# Nanobody variants against a Chryseobacterium peptidylprolyl isomerase

Target, peptidylprolyl isomerase from Chryseobacterium: MKKIAIILSFAVFQISFAQKVKKAEIVKDNRTTEQKLELDKKQKELFNGKFEQFITALKVSDKETMEGLISDKTKSKVTDKVYQNLSRDIDFKRKIVIYKTGYQSFMTGENFPMIQYKYADDQTKPDPKEIITAIFEENGKIMGIKPYKQTK

Starting nanobody, numbered sequentially along the chain: DVQLVESGGGLVQPGGSLRLSCAASGFTLRIDDMGWFRQAPGKEREFIGAINANDGSTYYEVSEKGRFTISRDNSKNTLYLQMNSLRPEDTAVYYCAALSYWYFGGAIVYWGQGTLVTVSS

Predicted starting complex, target first:
């Protein structure tokens, strides 16, 4: 049985794989030789603070606040439908806590600060059933959010 | 970090077959779709085909229909390209690509380094 949740998360991308590759915002493989593995305390406070502000705004559909929190590089691609779909992928009734932090590395040599979140009540081992991953610009603007639910 | 590593390229005679592999590894980011491209000397990169993350269906560029088969082993997070009835014009560097879909970020593409396929006598 196919997982409908993945389709709903990417409904705006009903185009061919080749076209999606051409339109991808973060592109291109050069081998990276080194990357940071962890965020420092100041970075964690900044990025988590921005994420919490975003979640609060998303919960009440405060579009102006959300637009101020996301990257200028990605903002023009974000429609009301994208916000609506994301709001359905997040359970606002459950407490969200930090699970892991670090960097998301790309083969172009770029590294983006990253925080992974889980629901506080999720005790699944070895990894949570549901993870929300956010990547950031160094200034704290949100570049991407990826909710993921295991379907085993 | 997502890393894609192609293997299985080499020298093969016309009419022969090769199976290319693309192993995906890295941090716990989900890869949603994977596909194959190739680039012959002096030509632009050409799409071969891809596999859809939702239903496992495959899509091929029309000119390659029937000779090439794409499959994915999700337990090993590996993409395959079976190439049959190879011709000299199939000589190219073959690249694996993967897409990860993100809200606000659209799709993030990951590329492999490529594996060379040479078809000649």
């Amino acid at each position: 049985m196919k997982k409908i949740a993945i389709i709903l998360s990417f409904a705006v991308f009903q185009i061919s794989f080749a076209q999606k590759v051409k339109k991808a915002e973060i592109v291109k493989d050069n081998r990276t030789t080194e990357q940071k593995l962890e965020l420092d305390k100041k970075q964690k406070e900044l990025f988590n603070g921005k994420f919490e502000q975003f979640i609060t705004a998303l919960k009440v559909s405060d579009k102006e606040t959300m637009e101020g929190l996301i990257s200028d590089k990605t903002k023009s691609k974000v429609t009301d439908k994208v916000y609506q779909n994301l709001s359905r992928d997040i359970d606002f009734k459950r407490k969200i806590v930090i699970y892991k932090t670090g960097y998301q590395s790309f083969m172009t040599g770029e590294n983006f600060p990253m925080i992974q979140y889980k629901y506080a009540d999720d005790q699944t081992k070895p990894d949570p059933k549901e993870i929300i991953t956010a990547i950031f610009e160094e200034n704290g603007k949100i570049m991407g959010i990826k909710p993921y639910k295991q379907t085993k | 970090d997502v890393q894609l590593v192609e293997s299985g390229g080499g020298l093969v005679q016309p009419g022969g077959s090769l199976r290319l592999s693309c192993a995906a590894s890295g941090f716990t980011l989900r890869i949603d779709d994977m596909g194959w491209f190739r680039q012959a000397p002096g030509k632009e990169r050409e799409f071969i085909g891809a596999i859809n993350a939702n239903d496992g269906s495959t899509y091929y560029e029309v000119s390659e229909k029937g000779r090439f088969t794409i499959s994915r082993d999700n337990s090993k997070n590996t993409l395959y390209l079976q190439m049959n009835s190879l011709r000299p014009e199939d000589t190219a560097v073959y690249y694996c690509a993967a897409l990860s879909y993100w809200y606000f970020g659209g799709a993030i593409v990951y590329w492999g380094q490529g594996t060379l396929v040479t078809v000649s006598s």

All structures and binding effects described here are computed predictions, not laboratory measurements.

## 1. L99F

L99F leaves predicted affinity essentially unchanged, so the starting design remains the reference, the best variant so far. In CDR3, leucine lies against target F17, V21 and K20. Phenylalanine keeps F17 and V21 but loses K20 as the pose shifts, suggesting that a larger hydrophobic group is tolerated without benefit.

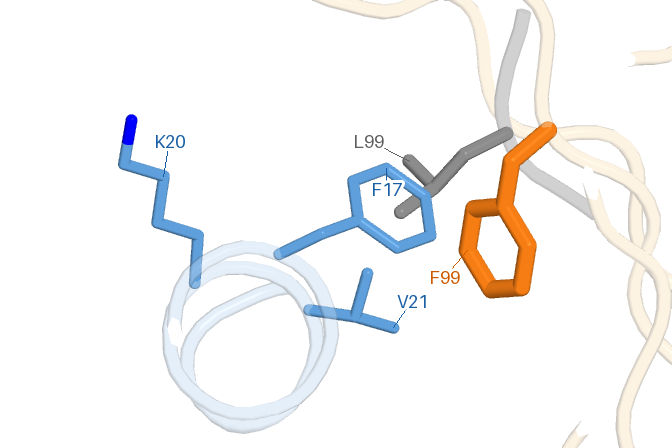
L99F with target F17, K20 and V21, showing the old side chain in gray, the new in orange and target residues in blue. Each close-up shows one of several predicted models, with close polar atoms joined by dashes; the text follows the consensus of the predictions, so the two can differ.

## 2. D32G/Y103H

With D32G/Y103H, predicted binding is far weaker, and the pair is dropped. In the reference, CDR1 residue D32 forms a salt bridge with target K146. CDR3 residue Y103 packs among target V82, L86, I145 and P147 and hydrogen bonds to D89 and the N85 backbone. The variant cannot be placed reliably; the lost charge, the smaller ring or both may be responsible.

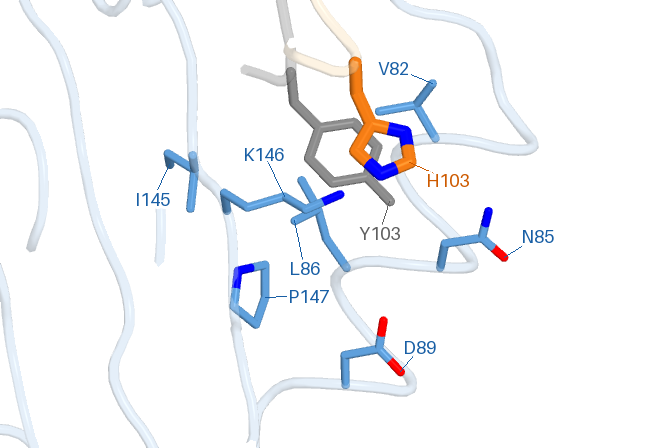
Y103H with target V82, N85, L86, D89 and I145 to P147.

## 3. D55Y

The predicted effect of D55Y is neutral, and the reference stands. Neither aspartate nor tyrosine at this CDR2 position holds a consistent target contact, which probably explains why exchanging a charge for a ring matters little.

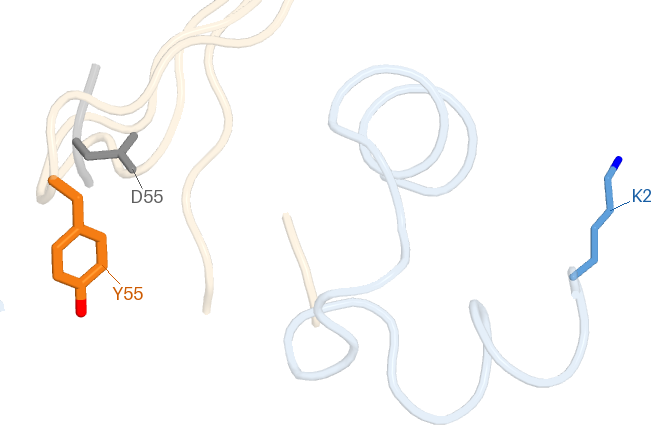
D55Y with target K2.

## 4. T28Q

Predicted affinity holds steady with T28Q, which is not kept. The CDR1 threonine only grazes target Q116, whereas the longer glutamine rests against Q116 and I131. The pose shifts and binder W111 loses target K28, possibly offsetting the added packing.

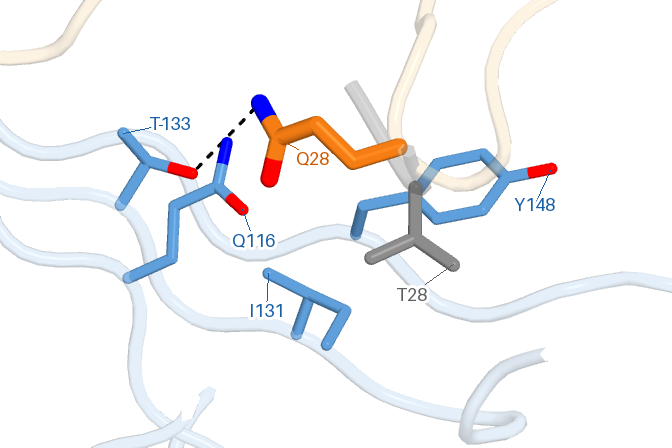
T28Q with target Q116, I131, T133 and Y148, the old binder overlaid on the new pose.

## 5. G105I

Predicted affinity rises sharply with G105I, and this variant becomes the reference. The CDR3 glycine scarcely reaches target M143 and G144. Isoleucine packs against both, as well as target E25 and F106, and forms a backbone hydrogen bond with M143.

The branched hydrophobic side chain plausibly fills vacant space and favors the extended backbone suited to pairing with a strand. The pose also shifts, bringing binder D1, F27 and T28 into contact with target N30, K100 and Q116, respectively.

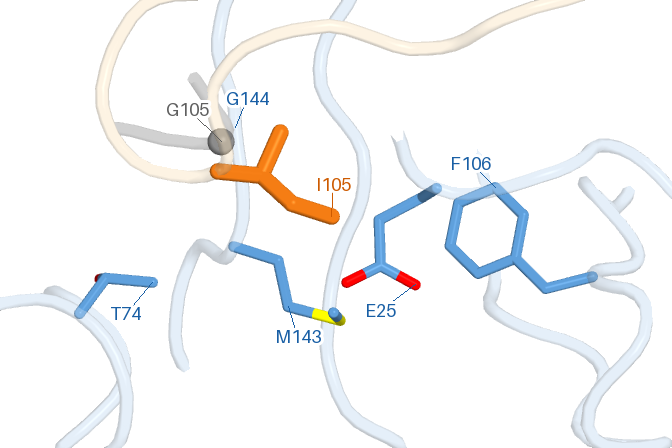
G105I with target E25, T74, F106, M143 and G144.

## 6. L29Q/L99E

L29Q/L99E has a negative predicted effect and is discarded. CDR1 position 29 trades packing against target T133 for a hydrogen bond to Q104 and contact with K146. Binder E99 gains a salt bridge with target K20 but loses V21. A carboxylate beside target F17 may be costly to bury, although the two mutations are not separated.

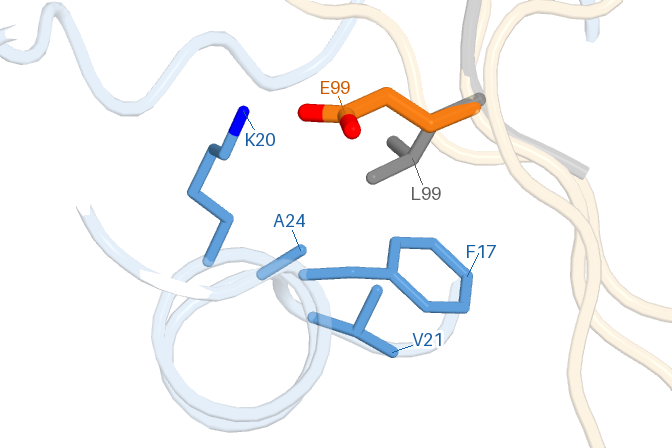
L99E with target F17, K20, V21 and A24.

## 7. G35A/Y110G

Predicted binding is about the same with G35A/Y110G, so the reference is retained. CDR1 position 35 has little contact with the target in either form. Removing the CDR3 tyrosine loses packing against target V27, while the shifted pose brings binder V2 against target M107. The ring appears dispensable in this combination.

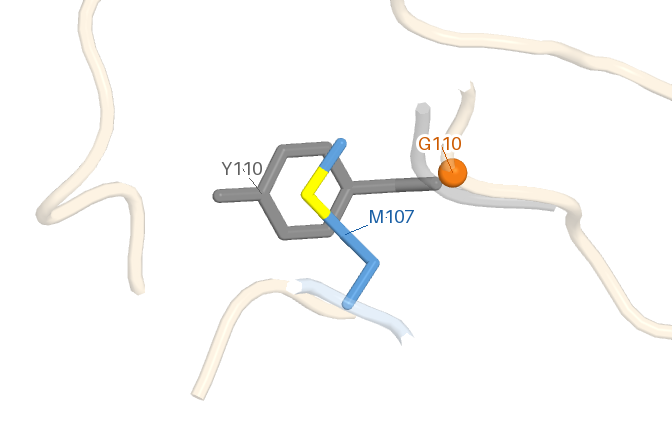
Y110G with target M107, the old binder overlaid on the new pose.

## 8. R30I/A107P

R30I/A107P makes no clear difference to predicted affinity and is not carried forward. CDR1 position 30 moves from target Y148 to K146. In CDR3, proline, which lacks an amide hydrogen, loses alanine's backbone hydrogen bond with target E25 and most of its contact with A24. The mutations may each be neutral or may cancel.

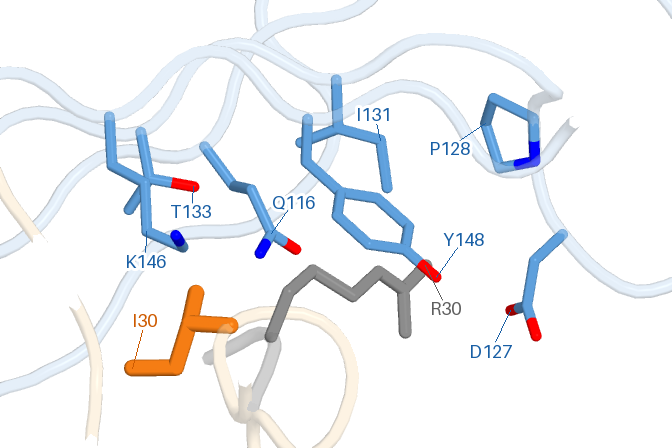
R30I with target Q116, D127, P128, I131, T133, K146 and Y148.

## 9. D33V/I105N

Predicted affinity falls with D33V/I105N, and neither mutation is kept. CDR1 position 33 still touches target F17. The polar N105 loses isoleucine's packing against target E25 and F106 and its backbone bond with M143. This fits a hydrophobic preference at binder position 105, but the pair does not isolate it.

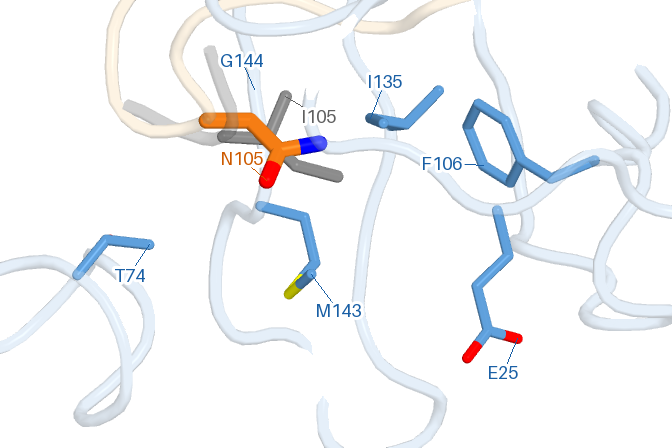
I105N with target E25, T74, F106, I135, M143 and G144.

## 10. N52L/W102E

The predicted effect of N52L/W102E is strongly negative, leaving the reference in place. N52 in CDR2 has no persistent contact, whereas W102 in CDR3 covers target strand residues T133 to I135 and G144 to K146. No dependable pose emerges for the variant. Replacing the broad indole with a charged group is the likelier cause, though this is an inference.

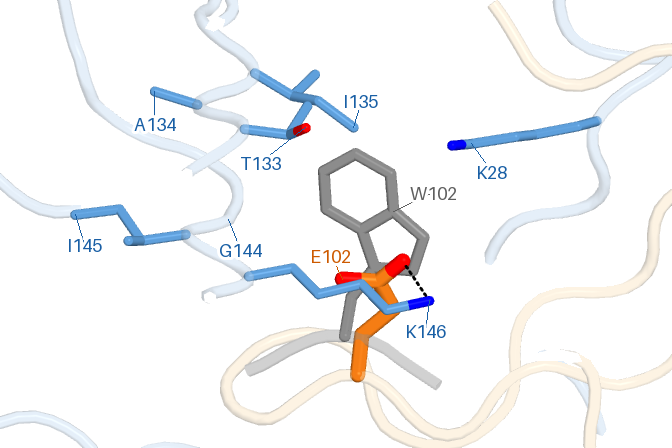
W102E with target K28, T133 to I135 and G144 to K146.

## 11. D33V

With D33V alone, predicted binding is weaker, so aspartate stays. Both residues touch target F17, and the local contacts do not explain the result. Binder L99 loses target K20 and V21, which suggests an indirect effect. The decline in trial 9 therefore cannot be assigned solely to I105N.

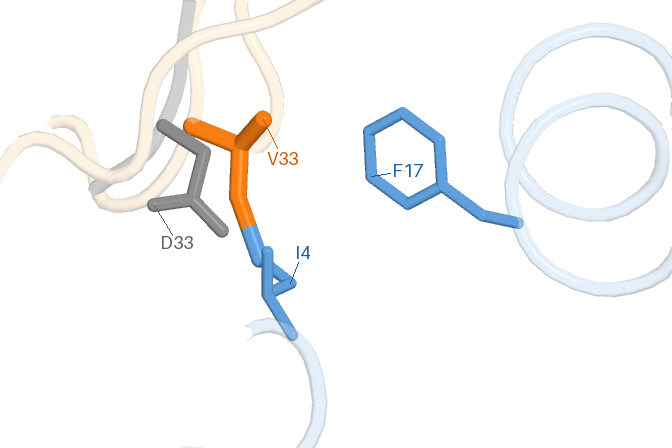
D33V with target I4 and F17.

## 12. D32S

Predicted affinity falls steeply with D32S, which is rejected. The short, neutral serine loses the salt bridge with target K146 and finds no lasting partner as the pose shifts. This single mutation points to the charge pair as an anchor, whose loss could also account for trial 2.

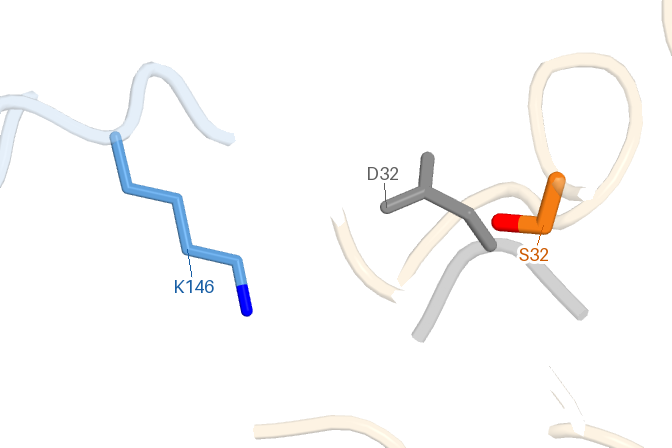
D32S with target K146.

## 13. V109F

V109F gives weaker predicted binding, and valine is retained. This CDR3 valine fits against target V21, A24 and I26 while its backbone hydrogen bonds with E25 and V27. Phenylalanine contacts target F17, V21 and M107 and loses those bonds. The ring is probably too bulky to preserve the backbone pairing.

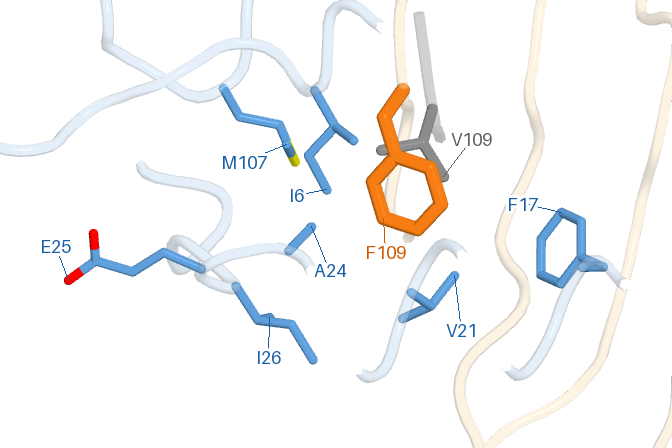
V109F with target F17, V21, A24, E25, I26 and M107.

## 14. Y101W

For Y101W the predicted effect is negative, and the reference is unchanged. Both CDR3 residues contact target F13 and K20 and make a backbone hydrogen bond to K146. Tryptophan also reaches target L8 but loses tyrosine's hydrogen bond to K20. The missing hydroxyl or the shifted pose may outweigh the extra surface.

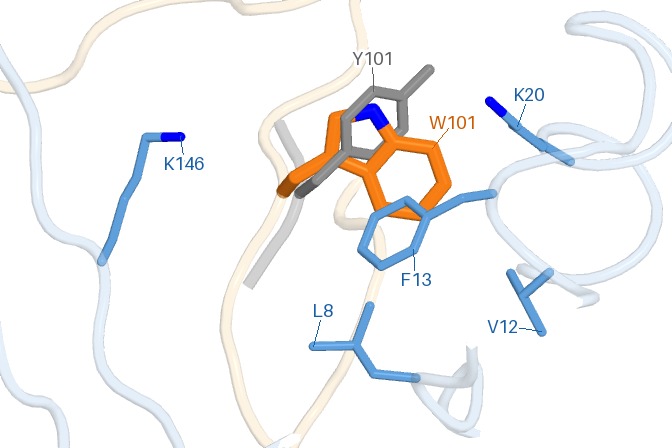
Y101W with target L8, V12, F13, K20 and K146.

## 15. L29N/R30L

Predicted binding is stronger with L29N/R30L, which joins G105I in the new reference. Previously, binder L29 touches target T133 and binder R30 touches target Y148. Now N29 hydrogen bonds to target Q116 and lies against I131 and Y148, while L30 covers target T133 and K146. Binder Y110 also gains a hydrogen bond to target Q104.

CDR1 appears better matched to this surface, with an amide facing glutamine and a neutral side chain beside lysine. Neither mutation can be credited alone.

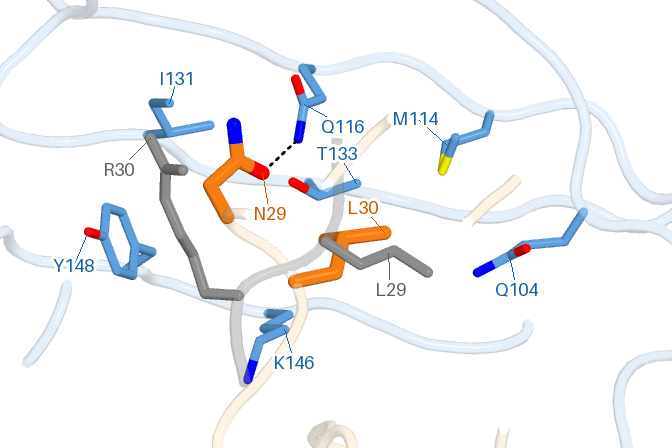
L29N/R30L with target Q104, M114, Q116, I131, T133, K146 and Y148.

## 16. N29F

Against the new reference, predicted affinity falls with N29F, so asparagine is kept. Phenylalanine preserves packing against target I131 and Y148 but cannot hydrogen bond to Q116, and binder F27 loses target K100. The polar contact seems more valuable here than added hydrophobic area.

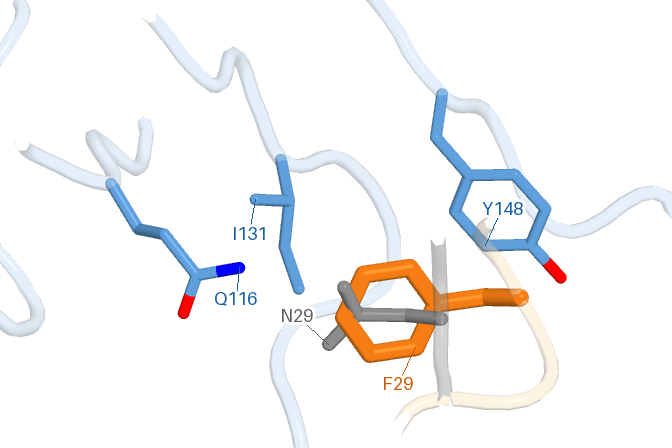
N29F with target Q116, I131 and Y148.

## 17. L99Y/I108Y

L99Y/I108Y yields weaker predicted binding and is set aside. In CDR3, Y99 loses target V21, while Y108 keeps target F106 and adds Q104 and a hydrogen bond to the S105 backbone. Binder L30, Y101 and W102 each lose some packing. The larger rings may disturb the surrounding fit, but their separate effects are unknown.

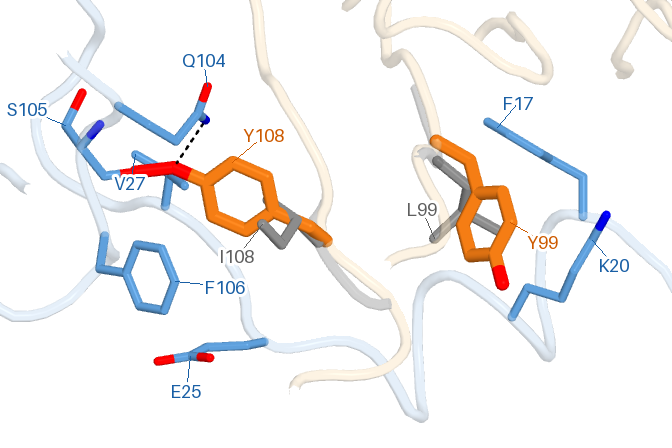
L99Y/I108Y with target F17, K20, E25, V27 and Q104 to F106.

## Final design and target preferences

The best design overall is L29N/R30L/G105I, with far stronger predicted binding than the start.

Final sequence: DVQLVESGGGLVQPGGSLRLSCAASGFTNLIDDMGWFRQAPGKEREFIGAINANDGSTYYEVSEKGRFTISRDNSKNTLYLQMNSLRPEDTAVYYCAALSYWYFIGAIVYWGQGTLVTVSS

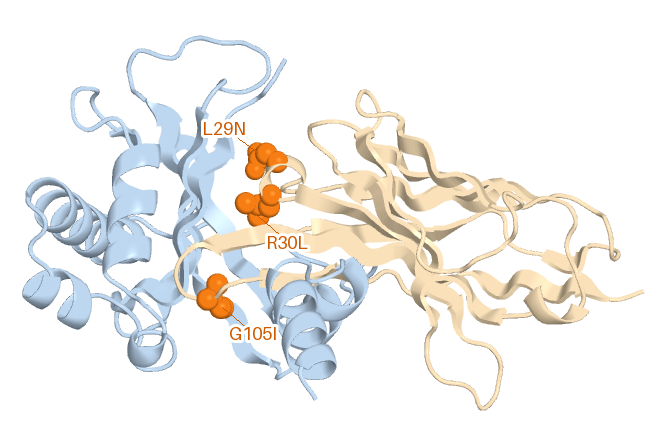
The final complex, with the target in pale blue, the binder in pale orange and side chains that differ from the start as orange spheres.

The predictions favor an interface built on a hydrophobic CDR3. W102 covers the target strands, Y103 and F104 pack around target V82, L86 and I145, and I105 meets target F106 and M143. A compact V109 suits backbone pairing with target E25 and V27. Leucine or phenylalanine at binder position 99 joins framework F37 and F47 around target F17.

In CDR1, the predictions favor acidic D32 opposite target K146, aspartate over valine at position 33, and a small amide at position 29 facing target Q116, paired with leucine at position 30. They argue against removing the D32 charge or placing bulkier aromatics at binder positions 29, 101 and 109. Less certainly, because the evidence comes from paired mutations, they disfavor charged or polar replacements at binder positions 99, 102 and 105.